# Nanobody mutations against an EthD domain protein

The target was an EthD domain-containing protein from Bacillales.

Target sequence: MAKLIVIYEKPKDVEGFEKHYFGIHMPLARKFPKLTGASALRVVSAQNTDREPYLVVEAEFGSADDLRAALASAEGQAVTEDVANLIPFLHRPPVILIAE

Starting nanobody, numbered sequentially along the chain: QVQLVESGGGLVQAGGSLKVSCAASGRTSSTYALAWFRQAPGKEREFVSGINWDGSTYYADSVKGRFTISRDNTKNTVSLQMDSLKPEDTAVYYCAAHGIFFLLRFGETEGLYWGQGTQVTVSS

Folding the sequences together gives this model.
């Protein structure tokens, strides 16, 4: 089991961020090959951080190899290219974690 | 879209130094990780060095201590300073980019943005 975890800080334009994220970005991410689970969790409390985390997104795969293949796929390219359309709504790029 | 243009390749004697550069352009170039790969004749393309958008650097064991990657954010360029060059460093050096550094370091070569490469030849 492997996960791609993305942590967005509170956007400078919350409405614009959510419209694009849920309307465009998330549908692209649902097309990842071999995706076994996905979630988007609104942060309700954070401690010991000054980053103001807002949304935690997880994409789960059966293995690290499946995660790598998904990122390398045409679908993965579409997701990573679309990050440029989210950046204008954010103070800074999200934190990106890969975990096993 | 990201576009990558390499420069600075050439012929150098063993023990010498050479600097290759990669100019990155396009909408996502400032948020992408960049890496150098190389491909010697008859061999698979291999990771050499990478730099994340936050400045973190990574090196293959075979070049660690001899090569230095750096990023110039004002020119949106990434450079690889290659010192103490050996004949086995002879290869075409490619610049590569992806939004996820993990893919550059440990992924397949499919699905990356690539430059056209610059030849580095180290004579004995």
């Amino acid at each position: 089991m492997a996960k791609l975890i993305v942590i967005y800080e509170k956007p400078k334009d919350v409405e614009g961020f959510e419209k694009h994220y849920f309307g465009i970005h998330m549908p692209l991410a649902r097309k990842f090959p071999k995706l076994t689970g996905a979630s988007a969790l609104r942060v309700v409390s954070a401690q010991n951080t000054d980053r103001e985390p807002y949304l935690v997104v997880e994409a789960e795969f059966g293995s690290a190899d499946d995660l790598r293949a998904a990122l390398a796929s045409a679908e993965g390219q579409a997701v990573t290219e679309d990050v440029a359309n989210l950046i204008p709504f954010l103070h800074r790029p999200p934190v990106i974690l890969i975990a096993e | 879209q990201v576009q990558l243009v390499e420069s600075g390749g050439g012929l150098v004697q063993a023990g010498g130094s050479l600097k290759v550069s990669c100019a990155a352009s396009g909408r996502t170039s400032s948020t992408y990780a960049l890496a150098w790969f190389r491909q010697a004749p008859g061999k698979e393309r291999e990771f050499v060095s990478g730099i994340n958008w936050d400045g973190s650097t990574y090196y293959a064991d075979s070049v660690k201590g001899r090569f230095t990657i750096s990023r110039d954010n004002t020119k949106n360029t990434v450079s690889l300073q290659m010192d103490s060059l050996k004949p086995e460093d002879t290869a075409v050096y490619y610049c590569a980019a992806h939004g996820i550094f993990f893919l550059l370091r440990f992924g397949e070569t499919e699905g990356l943005y690539w430059g056209q490469g610059t030849q580095v030849t180290v004579s004995s």

All structures and binding effects described here were computed, and none was measured.

## 1. p.Thr109Arg and p.Glu110Gly

The CDR3 mutant carrying p.Thr109Arg and p.Glu110Gly scored below the incumbent, the best design so far and at this point the starting nanobody. Thr109 had made no stable contact and Glu110 had only grazed target Ala72, yet the mutant could not be placed reliably. Lost contacts hardly explained this; the added positive charge or a looser loop may have mattered.

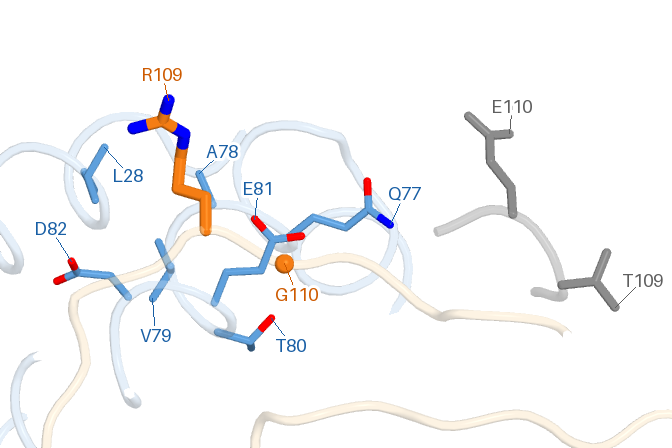
p.Thr109Arg and p.Glu110Gly are overlaid on the earlier pose near target Gln77 and Glu81, with old side chains gray, new ones orange and target residues blue. Dashes in these pictures mark polar contacts in a single prediction; a bond that most other predictions lack is treated as absent in the text.

## 2. p.Arg27Lys

With p.Arg27Lys in CDR1, the mutant scored level with the incumbent and was not kept. Arg27 had rested against target Ala84, whereas lysine only brushed Ala84 and Asn85. Another long, positive side chain apparently sufficed.

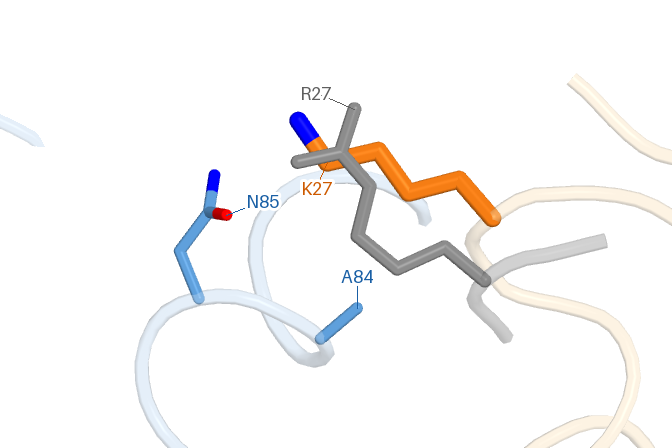
p.Arg27Lys is shown with target Ala84 and Asn85.

## 3. p.Gly111Asn

The CDR3 mutation p.Gly111Asn scored below the incumbent. The backbone of Gly111 had hydrogen-bonded to target Gln77, and the mutant's position was uncertain. Glycine allows close approaches and unusual backbone angles, either of which this bond may have needed.

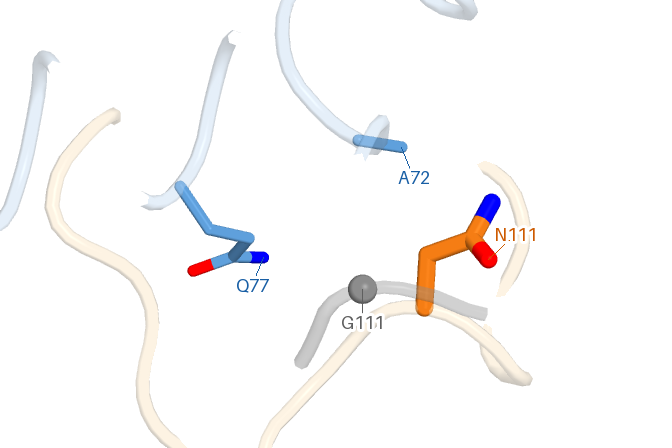
p.Gly111Asn is shown with target Ala72 and Gln77.

## 4. p.Leu103Trp and p.Phe106Trp

Together, p.Leu103Trp and p.Phe106Trp in CDR3 scored below the incumbent. Leu103 had fitted against Arg68, Leu71 and Ala72 on a target helix, while Phe106 had skimmed Arg68. No dependable pose emerged, perhaps because one or both tryptophans were too bulky.

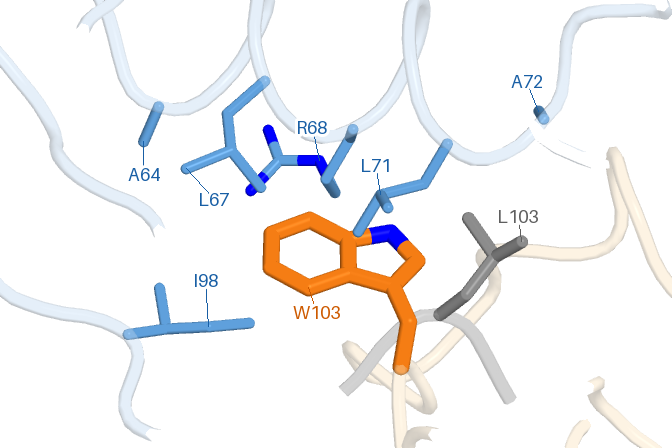
p.Leu103Trp is overlaid on the earlier pose beside target Arg68, Leu71 and Ala72.

## 5. p.Gly107Val

The p.Gly107Val mutant scored below the incumbent. Gly107, in CDR3, had made only glancing contact with target Arg68, and with valine the binding arrangement became unclear. A branched side chain may have crowded or stiffened the loop.

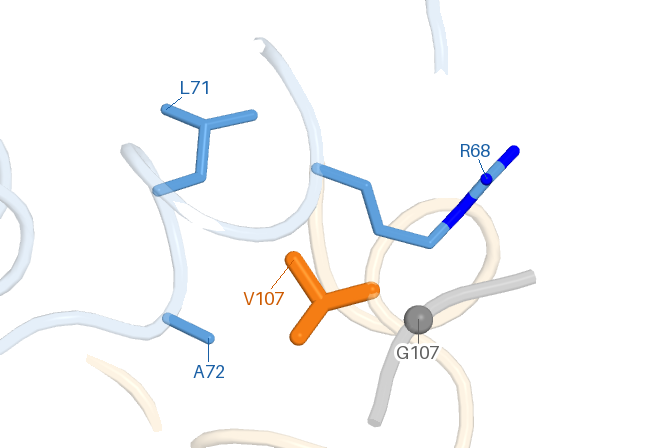
p.Gly107Val is shown with target Arg68, Leu71 and Ala72.

## 6. p.Gly107Arg

At the same position, p.Gly107Arg scored below the incumbent too. Again, glycine's light touch on target Arg68 gave way to an unreliable pose. Charge repulsion could not account for the valine result, so a need for glycine's small size or backbone freedom better fitted both mutants.

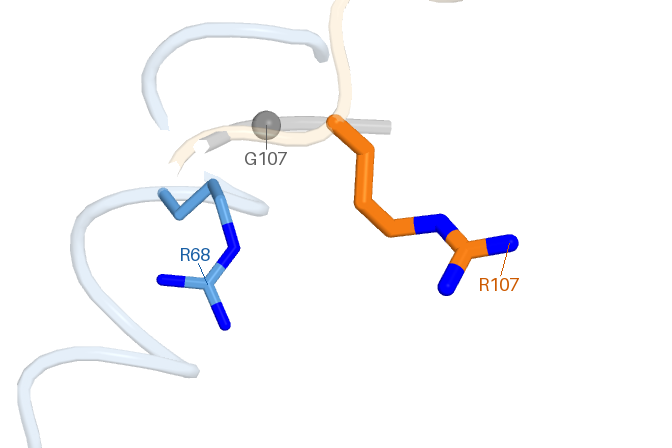
p.Gly107Arg is shown with target Arg68.

## 7. p.Tyr113Ala

The mutation p.Tyr113Ala, late in CDR3, scored below the incumbent. Tyr113 had both lain against target Glu81 and hydrogen-bonded to it, and the alanine mutant had no well-defined placement. Ring and hydroxyl were removed together, so their contributions could not be separated.

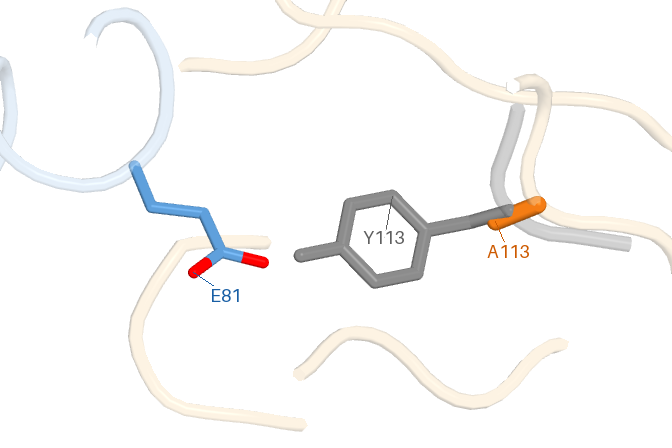
p.Tyr113Ala is shown with target Glu81.

## 8. p.Thr31Val and p.Trp53Arg

Combining p.Thr31Val in CDR1 with p.Trp53Arg in CDR2 gave a mutant that scored below the incumbent. Thr31 had contacted target Ile87, and Trp53 had covered target Pro93; the new complex could not be modelled with confidence. Aromatic rings stack well on proline, making the loss of tryptophan a plausible but unproven cause.

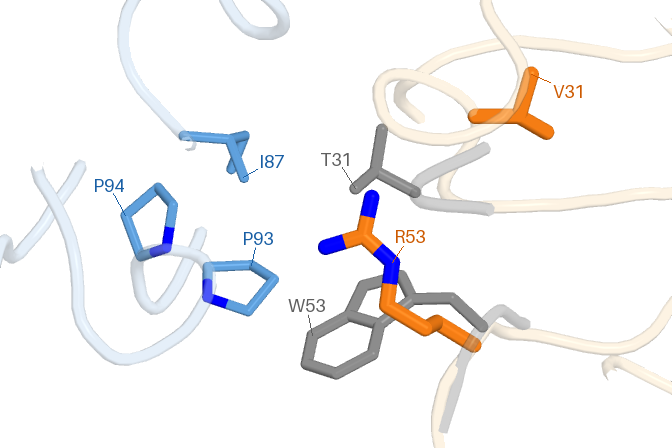
p.Thr31Val and p.Trp53Arg are overlaid on the earlier pose near target Ile87, Pro93 and Pro94.

## 9. p.Gly99Leu

With p.Gly99Leu in CDR3, the mutant scored far above the incumbent and replaced it. Gly99 had scarcely reached target Ile96, but leucine nestled against helical Thr80 and Val83 as well as Ile96 on a strand. It probably filled a largely nonpolar gap that glycine had left empty. Elsewhere, binder Thr28 gained contact with target Ile87, while binder Gly111 lost its hydrogen bond to Gln77.

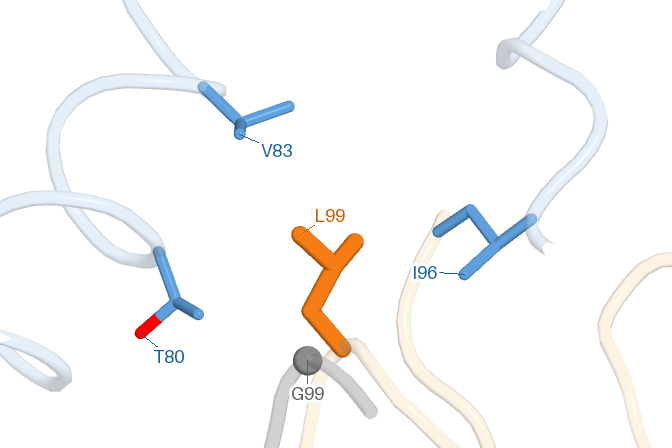
p.Gly99Leu is shown with target Thr80, Val83 and Ile96.

## 10. p.Thr31Tyr

The CDR1 mutation p.Thr31Tyr scored above the incumbent and was carried forward. In the incumbent, threonine had touched target Ile87 and Pro93, and tyrosine kept the same partners. Its broad ring presumably covered these nonpolar side chains more fully.

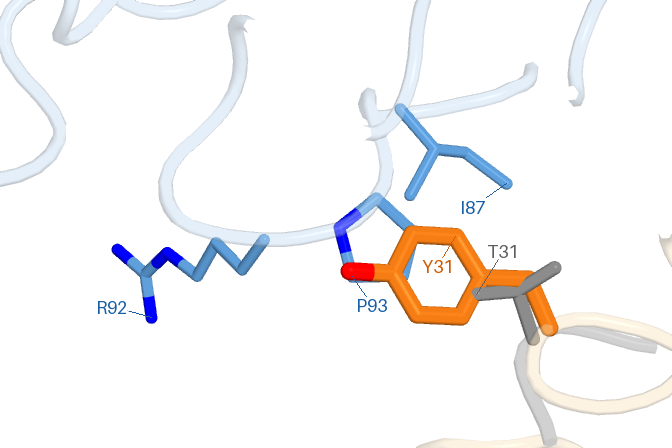
p.Thr31Tyr is shown with target Ile87, Arg92 and Pro93.

## 11. p.Phe102Tyr and p.Glu108Met

The CDR3 pair p.Phe102Tyr and p.Glu108Met scored above the incumbent, and both were kept. Phe102 had lain against target Leu67 and Ile98; tyrosine retained Ile98 and traded Leu67 for packing and a hydrogen bond with Arg68. Met108 leaned on that arginine, replacing the salt bridge Glu108 had made. Binder Phe106 also settled against Arg68, while binder Leu103 lost contact with Ala72.

Arginine offers a hydrocarbon stem and a flat charged tip, so enclosing it may have been worth more than the salt bridge. Neither mutation could be credited alone.

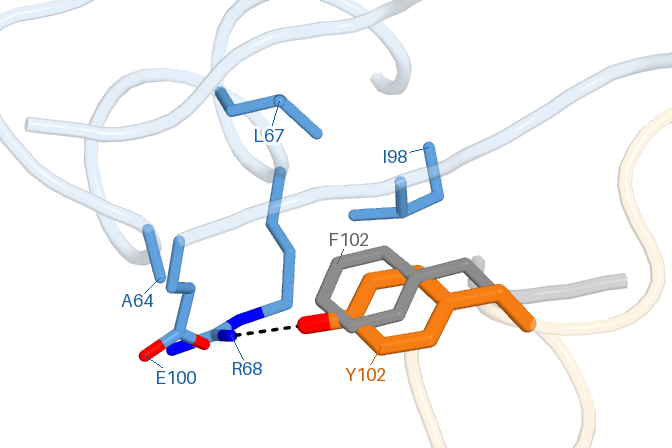
p.Phe102Tyr is shown with target Leu67, Arg68 and Ile98.

## 12. p.Tyr32His and p.Trp53Phe

A mutant with p.Tyr32His in CDR1 and p.Trp53Phe in CDR2 scored below the incumbent. Tyr32 had grazed target Thr80 and Glu81, and Trp53 had sat on Pro93, but neither replacement held a consistent contact. Binder Leu99 also lost its contact with Thr80. The smaller rings may have lacked reach, although either mutation could have been responsible.

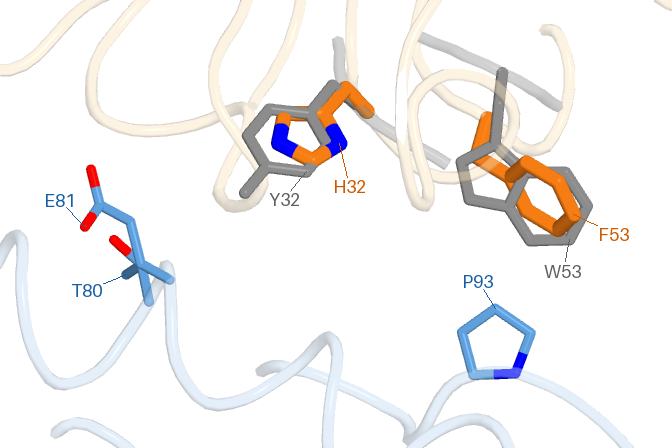
p.Tyr32His and p.Trp53Phe are shown with target Thr80, Glu81 and Pro93.

## 13. p.Tyr113His

The p.Tyr113His mutant scored on a par with the incumbent, which stayed. Histidine gave up tyrosine's hydrogen bond to target Glu81 and found no lasting partner, while binder Tyr31 picked up target Arg92. The bond therefore looked dispensable here. Given the earlier alanine result, a ring at this position may have supported the loop, or the intervening mutations may have made the design more tolerant.

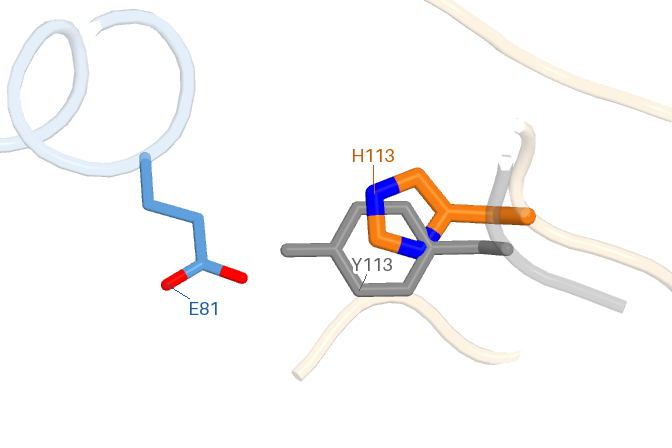
p.Tyr113His is shown with target Glu81.

## 14. p.Tyr102Leu

On its own, p.Tyr102Leu scored far below the incumbent. Leucine still reached target Ile98 but lost both tyrosine's packing and its hydrogen bond with Arg68. Binder Arg27 also came away from target Ala84. Hydrophobicity alone seemed insufficient at position 102, where an aromatic ring could lie against the arginine and a hydroxyl could bond to it.

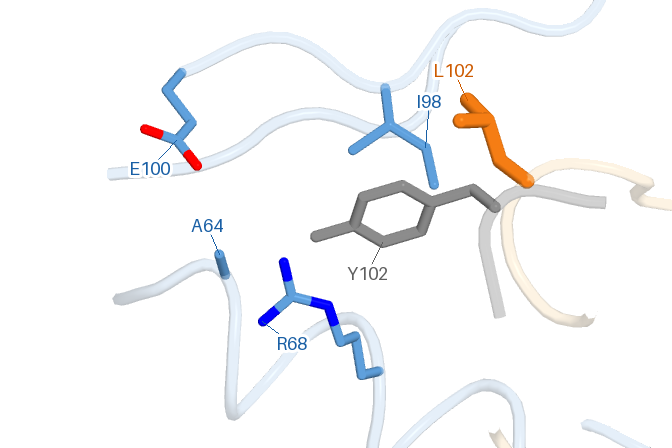
p.Tyr102Leu is shown with target Arg68 and Ile98.

## 15. p.Leu112Glu

The CDR3 mutation p.Leu112Glu scored far below the incumbent. Leu112 had only brushed target Gln77, yet the glutamate mutant had no trustworthy pose. So faint a contact did not explain the drop; leucine may instead have helped hold the loop in shape.

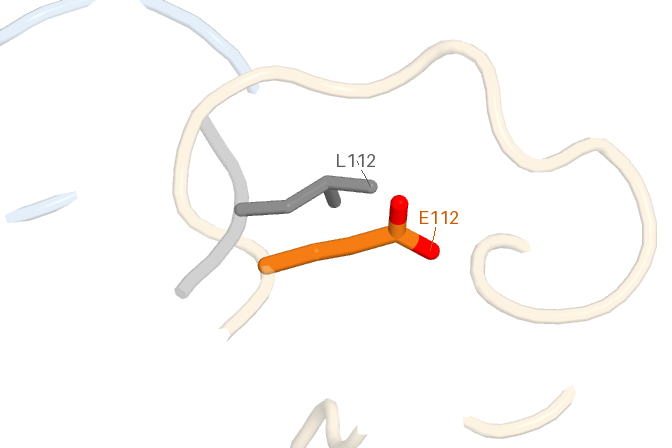
p.Leu112Glu is shown with no target residue near enough to draw.

## 16. p.Thr28Ser

With p.Thr28Ser in CDR1, the mutant scored about even with the incumbent and was set aside. Threonine had touched target Ala84 and Ile87, whereas serine, one methyl group smaller, touched only Ala84. This Ile87 contact appeared to contribute little.

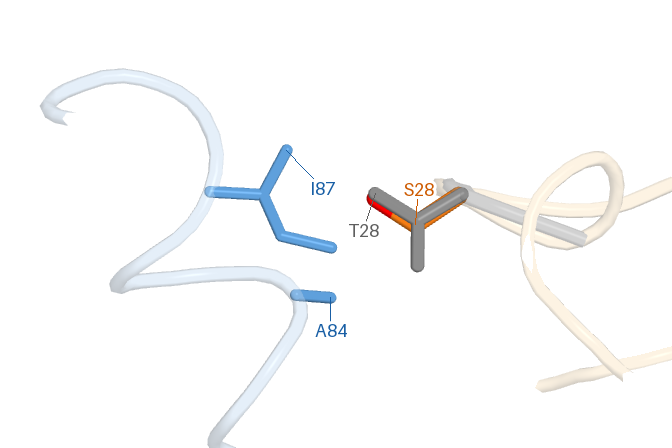
p.Thr28Ser is shown with target Ala84 and Ile87.

## 17. p.Leu99Phe and p.Ile100Val

The neighbouring CDR3 mutations p.Leu99Phe and p.Ile100Val scored above the incumbent and were adopted together. In the incumbent, Leu99 had contacted target Thr80 and Val83, and phenylalanine extended this to Ile96. Val100 retained isoleucine's contacts with target Leu71 and Ile96. A larger side chain beside a smaller one may have fitted this nonpolar patch more snugly.

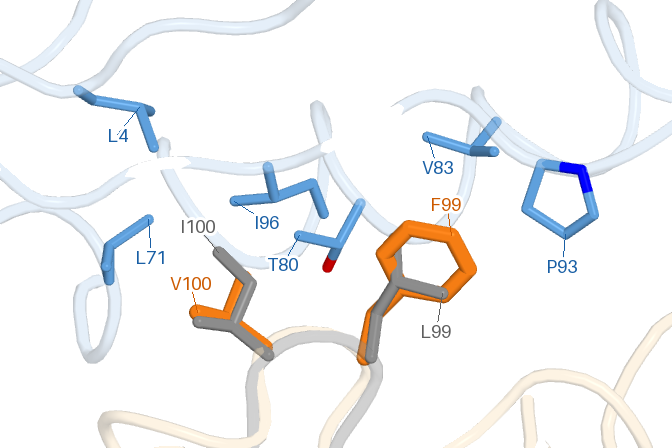
p.Leu99Phe and p.Ile100Val are shown with target Leu71, Thr80, Val83 and Ile96.

## 18. p.Asn52Gln and p.Phe99Leu

Pairing p.Asn52Gln in CDR2 with the reversion p.Phe99Leu gave a mutant that scored level with the incumbent, and it was not retained. Neither residue at binder position 52 engaged the target consistently, and Leu99 matched phenylalanine's contacts with target Thr80, Val83 and Ile96. Binder Trp53 gained target Arg92, while binder Arg27 lost a hydrogen bond to the Ala84 backbone. Unless glutamine masked a loss, leucine served about as well as phenylalanine beside Val100.

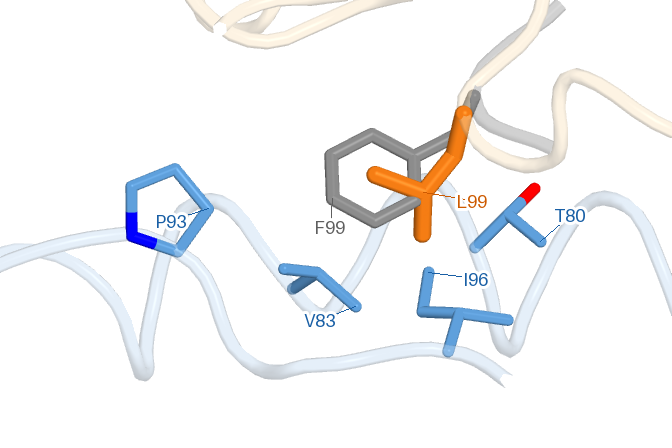
p.Phe99Leu is shown with target Thr80, Val83 and Ile96.

## 19. p.Phe106Tyr and p.Glu110Lys

The CDR3 mutations p.Phe106Tyr and p.Glu110Lys together scored much the same as the incumbent, which remained in place. Tyr106 preserved phenylalanine's packing against target Arg68 and added a hydrogen bond, while Lys110 pressed against Ala72, which glutamate had only skimmed. The extra contacts brought no net predicted benefit, possibly because the bond merely replaced one with water.

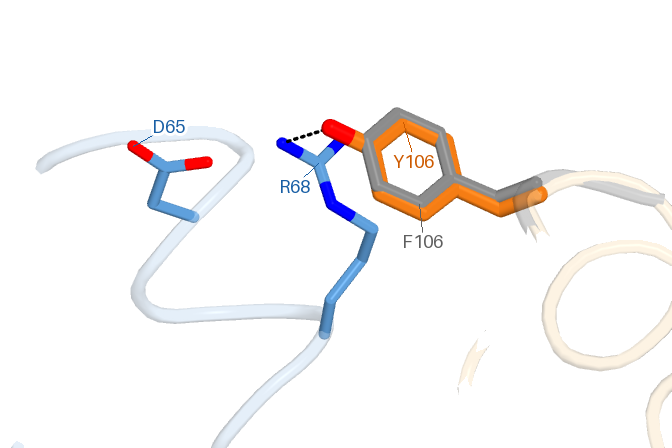
p.Phe106Tyr is shown with target Asp65 and Arg68.

## The final design

The best design was mutant 17, which scored far above the starting nanobody and had a confidently predicted interface. Relative to the start, it carried p.Thr31Tyr, p.Gly99Phe, p.Ile100Val, p.Phe102Tyr and p.Glu108Met. Its model again showed binder Gly111 hydrogen-bonding to target Gln77 and binder Leu103 touching Ala72.

Final sequence: QVQLVESGGGLVQAGGSLKVSCAASGRTSSYYALAWFRQAPGKEREFVSGINWDGSTYYADSVKGRFTISRDNTKNTVSLQMDSLKPEDTAVYYCAAHFVFYLLRFGMTEGLYWGQGTQVTVSS

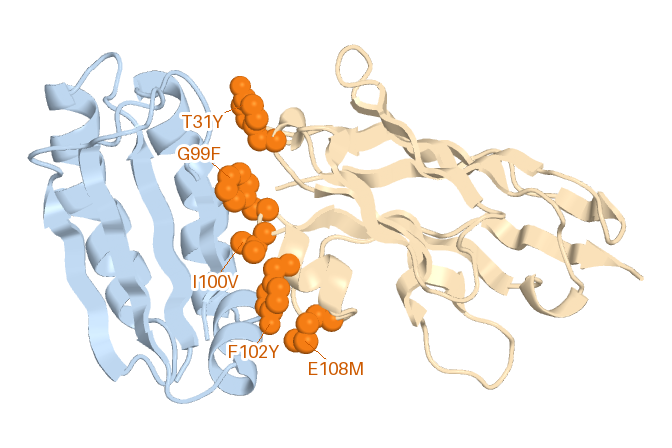
The whole final complex is shown with the target pale blue, the binder pale orange and side chains that differ from the start as orange spheres.

## What this target wants from a binder

The predictions favored filling the target's largely nonpolar patch of Leu71, Thr80, Val83 and Ile96, with phenylalanine or leucine at binder position 99 and valine beside it at 100. Around target Arg68, they favored a hydrogen-bonding aromatic, Tyr102, accompanied by Leu103, Phe106 and Met108. Target Ile87 and Pro93 were best covered by large rings, supplied by binder Tyr31 and Trp53. Conservative changes were tolerated at binder positions 27, 28 and 113.

The predictions disfavored leucine at binder position 102, glutamate at 112, alanine at 113, and the replacements tried for Gly107 and Gly111. Paired mutations also counted against double tryptophans at 103 and 106, replacing Trp53, and combining Arg109 with Gly110, without isolating the cause. Even binder residues with little target contact, notably Gly107 and Leu112, were predicted to be worth preserving.